Shaping a nanobody against a sulfurtransferase

This site on a sulfurtransferase from Gammaproteobacteria posed a problem of mixed chemistry. Its largely helical surface placed methionine, tryptophan and alanine among acidic side chains and arginines, so a binder had to cover nonpolar patches while accommodating charges of both signs. All the structures and binding outcomes here were predicted by computer, and none was measured in an experiment.

The target sequence was: MNAVSPGADPAVDADGHLLDPQDWSREAAMQLAEREGLALDDRHWEILMAARDFYARFQRSPATRPLLKYLAQTLGPDKATSIYVMQLFGGGTQARTIARLAGLPKPPNCL

The starting nanobody was: QVQLQESGGGLVQAGGSLRLSCTTSGFTDSITIMSWFRQAPGEEREFVGAIWIRIGYTDYADSVKGRFTISRDNAKNTFYLQMNSLKTEDTAVYYCAATNGVSGYRSSDYDYWGQGTQVTVSS

Backbone model:
Amino acid sequence: MNAVSPGADPAVDADGHLLDPQDWSREAAMQLAEREGLALDDRHWEILMAARDFYARFQRSPATRPLLKYLAQTLGPDKATSIYVMQLFGGGTQARTIARLAGLPKPPNCL
Amino acid sequence: QVQLQESGGGLVQAGGSLRLSCTTSGFTDSITIMSWFRQAPGEEREFVGAIWIRIGYTDYADSVKGRFTISRDNAKNTFYLQMNSLKTEDTAVYYCAATNGVSGYRSSDYDYWGQGTQVTVSS
């Protein structure tokens, strides 16, 4: 048994980012996260919403360093370390993963 | 110091509509999320819906999606909850709340609260 029938998945590009950011919702984010085996909880949600707030202010998706700085300002230093974010979103490409789940474009020039 | 005051509560028959208002005053420039919560007797405050002001995103509890709508009038510093197709289960004290944070689904996320307005839905 190697196939899973897709449900009503959000429309995404080849990198997994929403084709229309206006289709983003809490439900769409949960469906996107399920593809990666990630169950979103309140800790994930506040980071995703902070990333969306960053985008609204600066009109670009945050790369890793600006994201951590913004989390420190908005959520506090305990929630603004790369270790904390890695525990929630996995290592390697946290900024890209966060942008994808938050319905934002791929961050510039970084992972 | 931000002050919030709800109005518009009252008695309404099931299937009816009611619009609640929340007027904000004081230093409001830093407020980023405004929300409605409700509390029935003996229960904890329950998230109803919120607007993330900077991004214009609204979200609602599943129990009210499609029936309730949040809106703002920026010129009047007023935040609204339009409640349609009301059910007896919607009976509660409704509170508006505000924060300068980025998370807004839990009551603990909010720094400022109104005093509440009673909504009673009769069958």

Residues are numbered sequentially along each chain, without any antibody numbering scheme. In the starting model, the binder's CDR2 loop set Trp52, Arg54, Ile55 and Tyr57 against the target, while CDR3 supplied Val102, Ser103, Tyr105 and Arg106. Every substitution was in the binder, and each mutant was built on the best design so far and compared with it.

When we introduced I55V/D59L, what we saw was far looser predicted binding. The binder's Ile55 had rested against the target's Arg52 and Ala56, while its Asp59 had only grazed target Arg26. Valine removed a carbon from the first contact, and leucine removed a negative charge near an arginine. Either could have mattered, but the mutant had no reliable docked structure to tell us which. We kept the starting design.

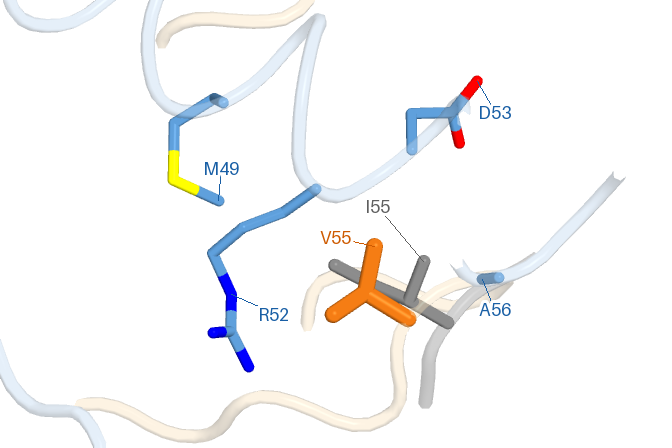
The I55V substitution, with the old side chain in gray, the new one in orange, and target Met49, Arg52, Asp53 and Ala56 in blue. Throughout, dashed lines are the polar contacts of just the one model drawn; the text counts only contacts that most of the models share.

With Y57M/D109S included, the binder was predicted to outbind the starting design. Its Tyr57 had lain against target Trp24, Ser25 and Met49 and hydrogen bonded to the backbone of Arg26. Methionine, flexible and nonpolar, kept only Trp24 and Met49, and position 109 made no lasting contact before or after. Elsewhere, binder Asp59 gained a salt bridge to target Arg26, Ile55 reached target Asp53, Arg106 moved its salt bridge from target Glu46 to Asp42, and Val102 lost target Leu75. The benefit may have come from this wider resettling, though neither substitution could be credited alone. Both were carried forward.

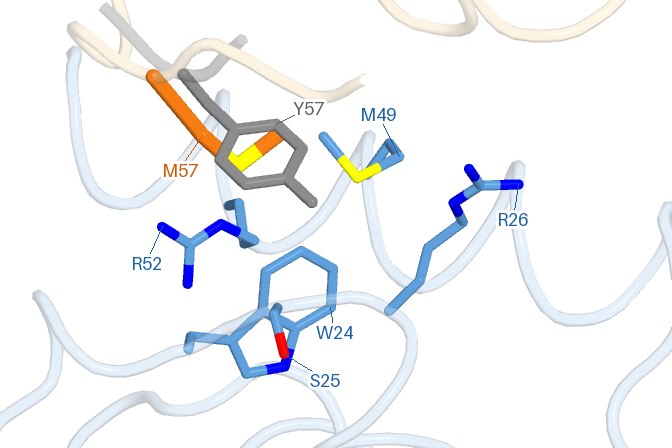
Y57M beside target Trp24, Ser25, Arg26, Met49 and Arg52.

After R54N/V102L, modelled binding of the target deteriorated sharply. The binder's Arg54 had formed a salt bridge with target Asp53 and lain along Ala56 and Arg57, and asparagine offered neither the charge nor the reach. Binder Val102 had sat against target Ala50, Asp53 and Thr74, where leucine's different branching may have fitted poorly. No trustworthy complex emerged, and the pair was dropped.

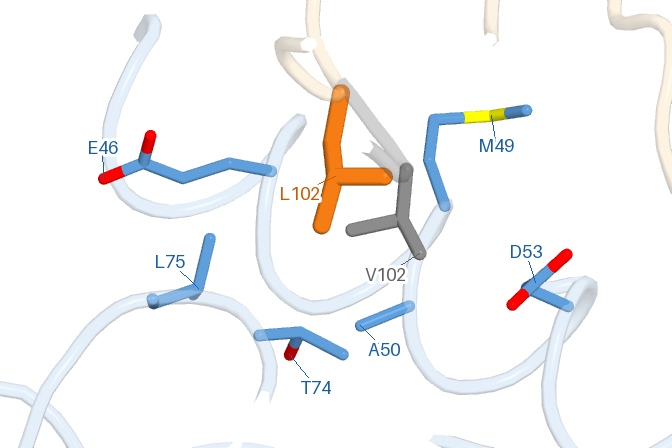
V102L among target Glu46, Met49, Ala50, Asp53, Thr74 and Leu75.

I55L/D59N was a large loss for predicted binding. The binder's Ile55 had been touching target Arg52 and Asp53, and its Asp59 had been paired with target Arg26. Both substitutions looked conservative, but leucine moved a branch point and asparagine erased the charge behind a salt bridge. With the mutant's placement uncertain, these remained plausible causes that we could not separate.

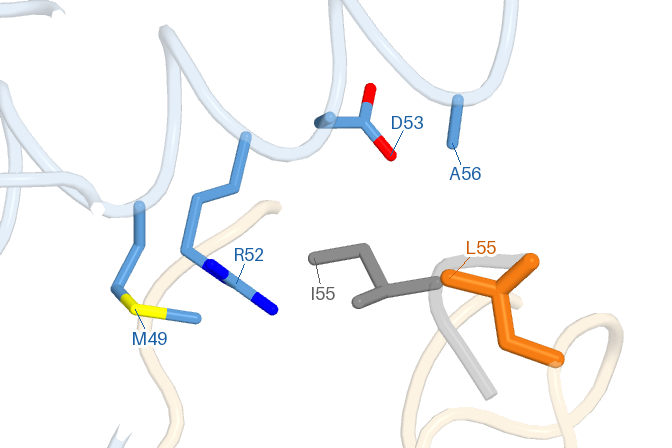
I55L, overlaid on the earlier design's pose, near target Met49, Arg52, Asp53 and Ala56.

What M57Y/S107E produced in the prediction was much weaker binding. The binder's Met57 had covered target Trp24 and Met49, whereas its Ser107 had no regular partner. A rigid ring returned to the first position and a negative charge arrived at the second, but no dependable new contacts could be read. The old ones did not explain so large a fall, since tyrosine had fitted here at the start.

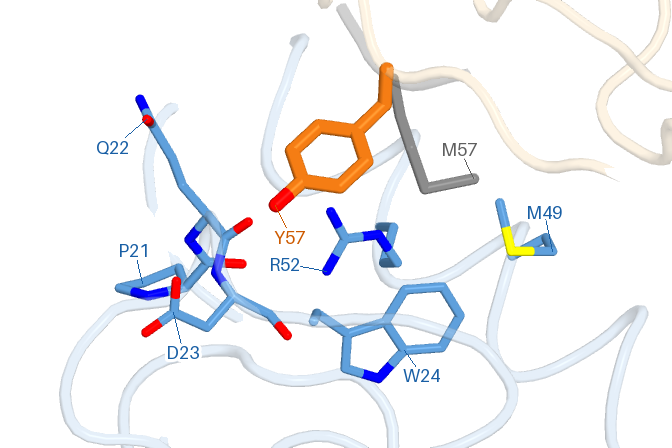
M57Y, overlaid on the earlier design's pose, with target Pro21 through Trp24, Met49 and Arg52.

Computed binding strength for the R54F/D59N mutant seemed far lower than for the best design so far. The binder gave up the charges for two salt bridges at once, one from Arg54 to target Asp53 and one from Asp59 to target Arg26. Neither phenylalanine nor asparagine could form an ion pair, which may be why no convincing bound arrangement appeared.

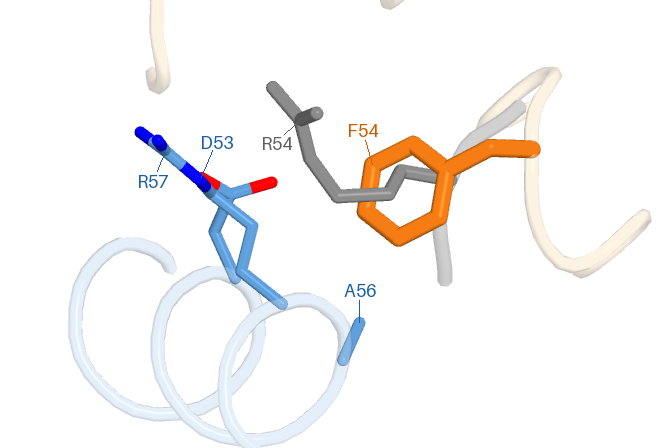
R54F, overlaid on the earlier design's pose, facing target Asp53, Ala56 and Arg57.

When we introduced M57Y/S107A, we saw much looser binding in the model, with no settled position on the target. This time binder Ser107, which lacked a steady contact, became small and neutral, so glutamate's charge could not explain both results at that position. The two mutants shared the loss of the serine and the replacement of Met57 against target Trp24 and Met49. Either change might have been costly in this background.

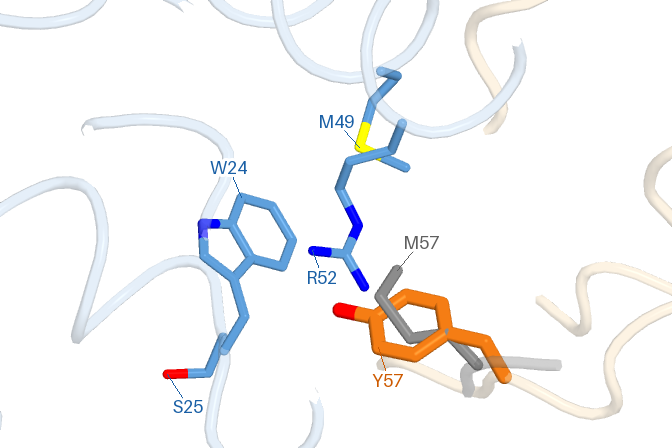
M57Y, overlaid on the earlier design's pose, with target Trp24, Ser25, Met49 and Arg52.

As long as I55V/R106K was included, the binder was expected to fall well short of the best design so far. Valine shortened the side chain that had met target Arg52 and Asp53. Lysine kept the positive charge that binder Arg106 had offered target Asp42, but lost arginine's broad, flat hydrogen-bonding group. The new contacts were too uncertain to read, although a second poor result involving I55V cast some suspicion on the valine.

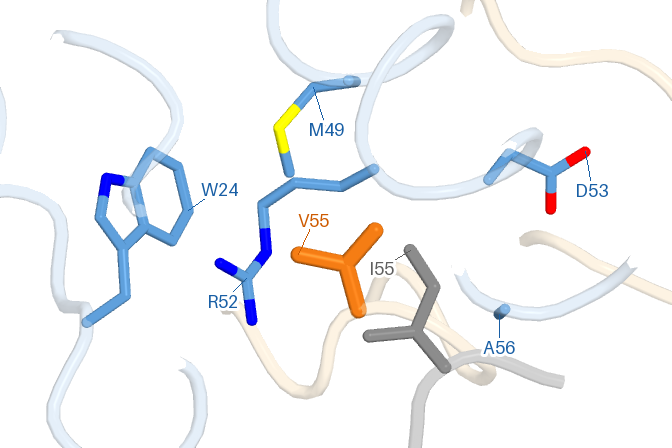
I55V with target Trp24, Met49, Arg52, Asp53 and Ala56.

Predicted binding after R54Q/S103T deteriorated greatly, and the mutant could not be placed with confidence. Glutamine retained some of the length of binder Arg54 but had no charge for target Asp53. Threonine added a methyl group where binder Ser103 had sat against target Glu46. The missing salt bridge was a likely contributor, though crowding at position 103 was also possible.

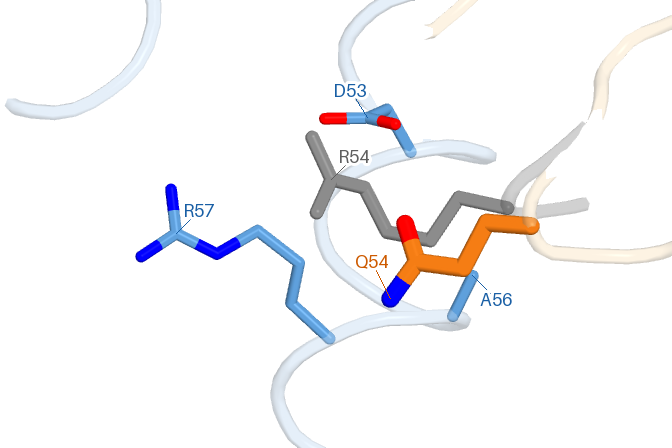
R54Q, overlaid on the earlier design's pose, beside target Asp53, Ala56 and Arg57.

Y105F/R106N was a gain for predicted binding. The binder's Tyr105 had leaned only on target Arg26, whereas phenylalanine kept that contact and also reached Trp45 and Met49. Without its hydroxyl, the ring may have settled more easily against these nonpolar side chains. Next door, binder Asn106 made a hydrogen bond to target Asp42 in place of arginine's salt bridge, so this acid still had a polar partner. We could not divide the credit between the two substitutions, and together they gave the new best design so far.

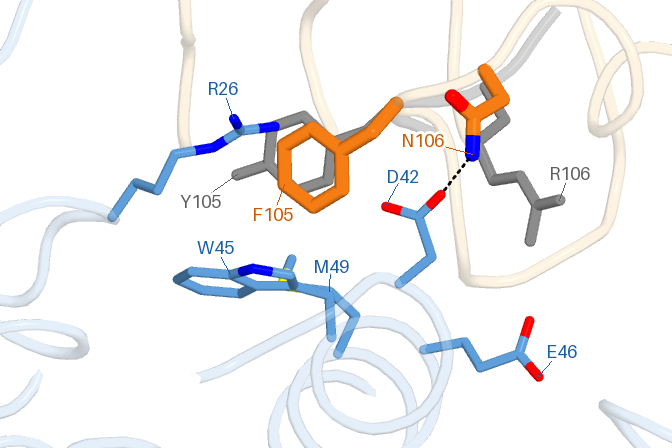
Y105F/R106N with target Arg26, Asp42, Trp45, Glu46 and Met49.

What R54Q/F105Y produced, where the target was concerned, was far weaker modelled binding. It returned a hydroxyl to the ring that had lain against target Arg26, Trp45 and Met49, and it again left target Asp53 without its charged partner on the binder. The prediction offered no credible complex, but damage to either region would have been consistent with the earlier mutants.

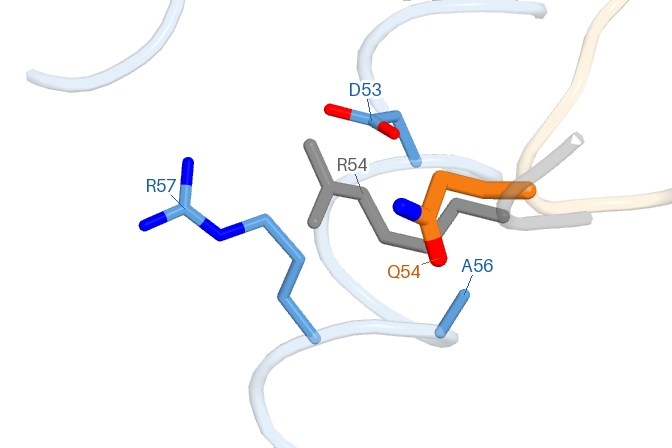
R54Q near target Asp53, Ala56 and Arg57.

Predicted binding strength for the W52I/V102Y mutant seemed much lower than for the best design so far. The binder's Trp52 had rested on target Met49, and isoleucine could not supply the broad aromatic face that suits a methionine. Tyrosine, meanwhile, was much larger than the valine that had touched target Ala50, Asp53 and Thr74. Lacking a reliable structure, we could not tell from this mutant whether lost surface or added bulk was responsible.

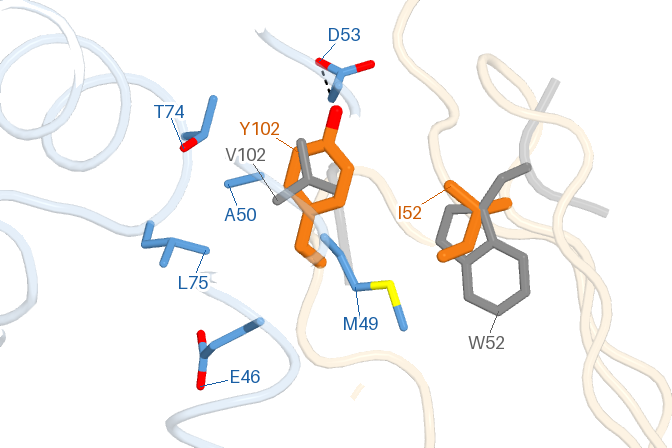
W52I/V102Y with target Glu46, Met49, Ala50, Asp53, Thr74 and Leu75.

On introducing I55N/F105D, we saw far looser computed binding and no well-defined complex. Two nonpolar binder residues had become polar: Ile55, which had met target Arg52 and Asp53, and Phe105, which had covered target Arg26, Trp45 and Met49. Aspartate might in principle have paired with that arginine, but it was probably a poor neighbour for tryptophan and methionine, since burying a charge means stripping away its water.

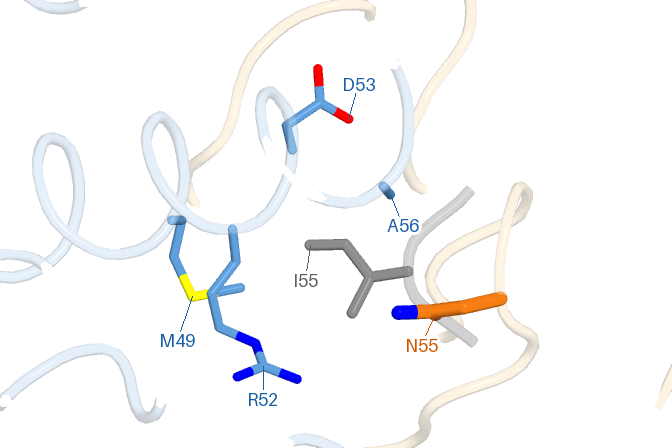
I55N, overlaid on the earlier design's pose, among target Met49, Arg52, Asp53 and Ala56.

With W52V/V102H included, the binder was predicted to trail the best design so far by a wide margin. Once more a smaller aliphatic residue replaced the tryptophan on target Met49, while histidine brought a polar ring to the position facing target Ala50, Asp53 and Thr74. The bound geometry was unresolved, but removal of binder Trp52 had now accompanied two large losses.

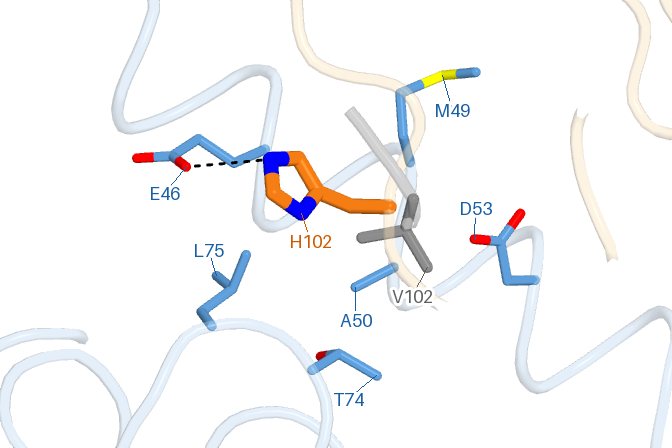
V102H among target Glu46, Met49, Ala50, Asp53, Thr74 and Leu75.

Modelled binding of the target after M57Y/V102Y improved. The binder's Tyr102 kept valine's contacts with target Ala50, Asp53 and Thr74, added Glu46, Met49 and Leu75, and hydrogen bonded to Asp53. A large ring with a polar tip appeared to suit this mixed patch, which suggested that W52I had been the problem when V102Y was tried before. Binder Met57 had by now been touching only target Trp24. Tyrosine kept that contact and recovered both Ser25 and the hydrogen bond to the Arg26 backbone.

Elsewhere, binder Asp59 settled against target Arg26, Ser103 gained a hydrogen bond to target Asp42, and Phe105 lost target Met49. Both substitutions were carried forward, and neither had been tested alone. The earlier losses with M57Y may therefore have reflected the accompanying changes at Ser107 or the different CDR3 residues in those designs.

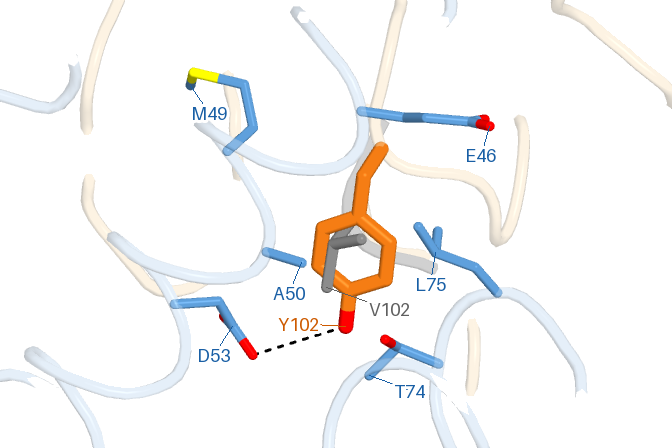
V102Y among target Glu46, Met49, Ala50, Asp53, Thr74 and Leu75.

R54Y/Y102R was a heavy loss for predicted binding. It altered two of the binder's partners for target Asp53, the salt-bridging Arg54 and the hydrogen-bonding Tyr102, and removed the ring that had spread across target Met49, Ala50 and Leu75. The net charge was unchanged, yet no reliable complex was found, suggesting that the location of each group mattered. The pair was not kept.

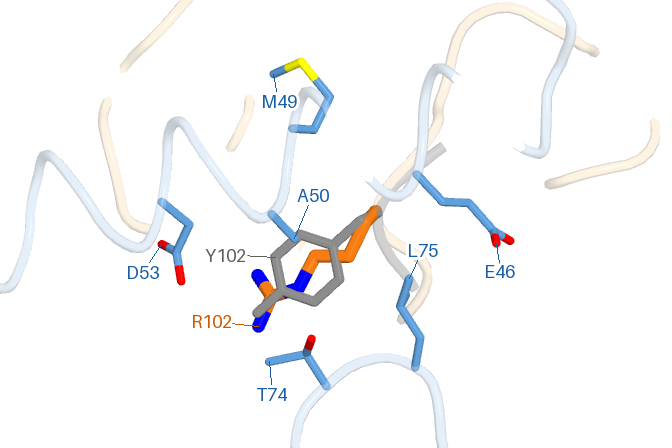
Y102R with target Glu46, Met49, Ala50, Asp53, Thr74 and Leu75.

The best design overall was thus the one reached with M57Y/V102Y, and its predicted binding ranked far above that of the start, with a confidently modelled interface. Because position 57 had returned to tyrosine, it differed from the starting nanobody by V102Y/Y105F/R106N/D109S.

Its sequence was: QVQLQESGGGLVQAGGSLRLSCTTSGFTDSITIMSWFRQAPGEEREFVGAIWIRIGYTDYADSVKGRFTISRDNAKNTFYLQMNSLKTEDTAVYYCAATNGYSGFNSSSYDYWGQGTQVTVSS

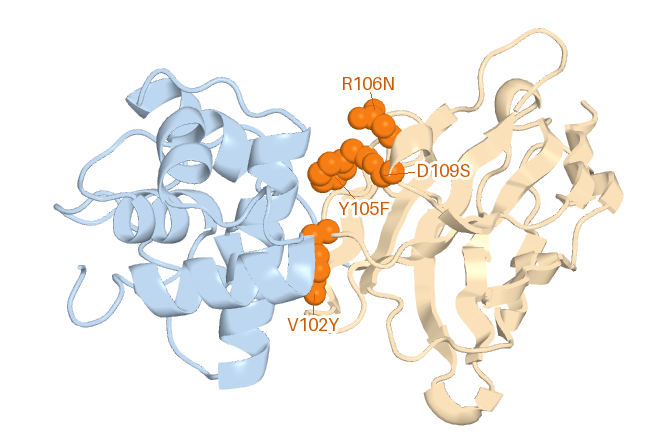
The whole final complex, with the target in pale blue, the binder in pale orange, and the side chains that differ from the start as orange spheres.

So what did this target want from a binder? In CDR2, the predictions favored tryptophan at 52 on target Met49, isoleucine at 55 against target Arg52, and two complementary charges, arginine at 54 for target Asp53 and aspartate at 59 for target Arg26. Position 57 could cover target Trp24 with methionine or tyrosine, depending on the rest of the design. In CDR3, they favored tyrosine at 102 across the patch around target Ala50, Asp53 and Leu75, phenylalanine at 105 against target Arg26 and Trp45, and small, neutral hydrogen-bonding residues, serine at 103 and asparagine at 106, for target Asp42.

The predictions disfavored every mutant that replaced the binder's Trp52, Arg54, Ile55 or Asp59, even conservatively, along with those that made Phe105 more polar or changed Ser107. Since substitutions always came in pairs, each of these preferences was an inference. Taken together, they favored aromatic side chains over the target's nonpolar patches, with the salt bridges to its Asp53 and Arg26 left intact.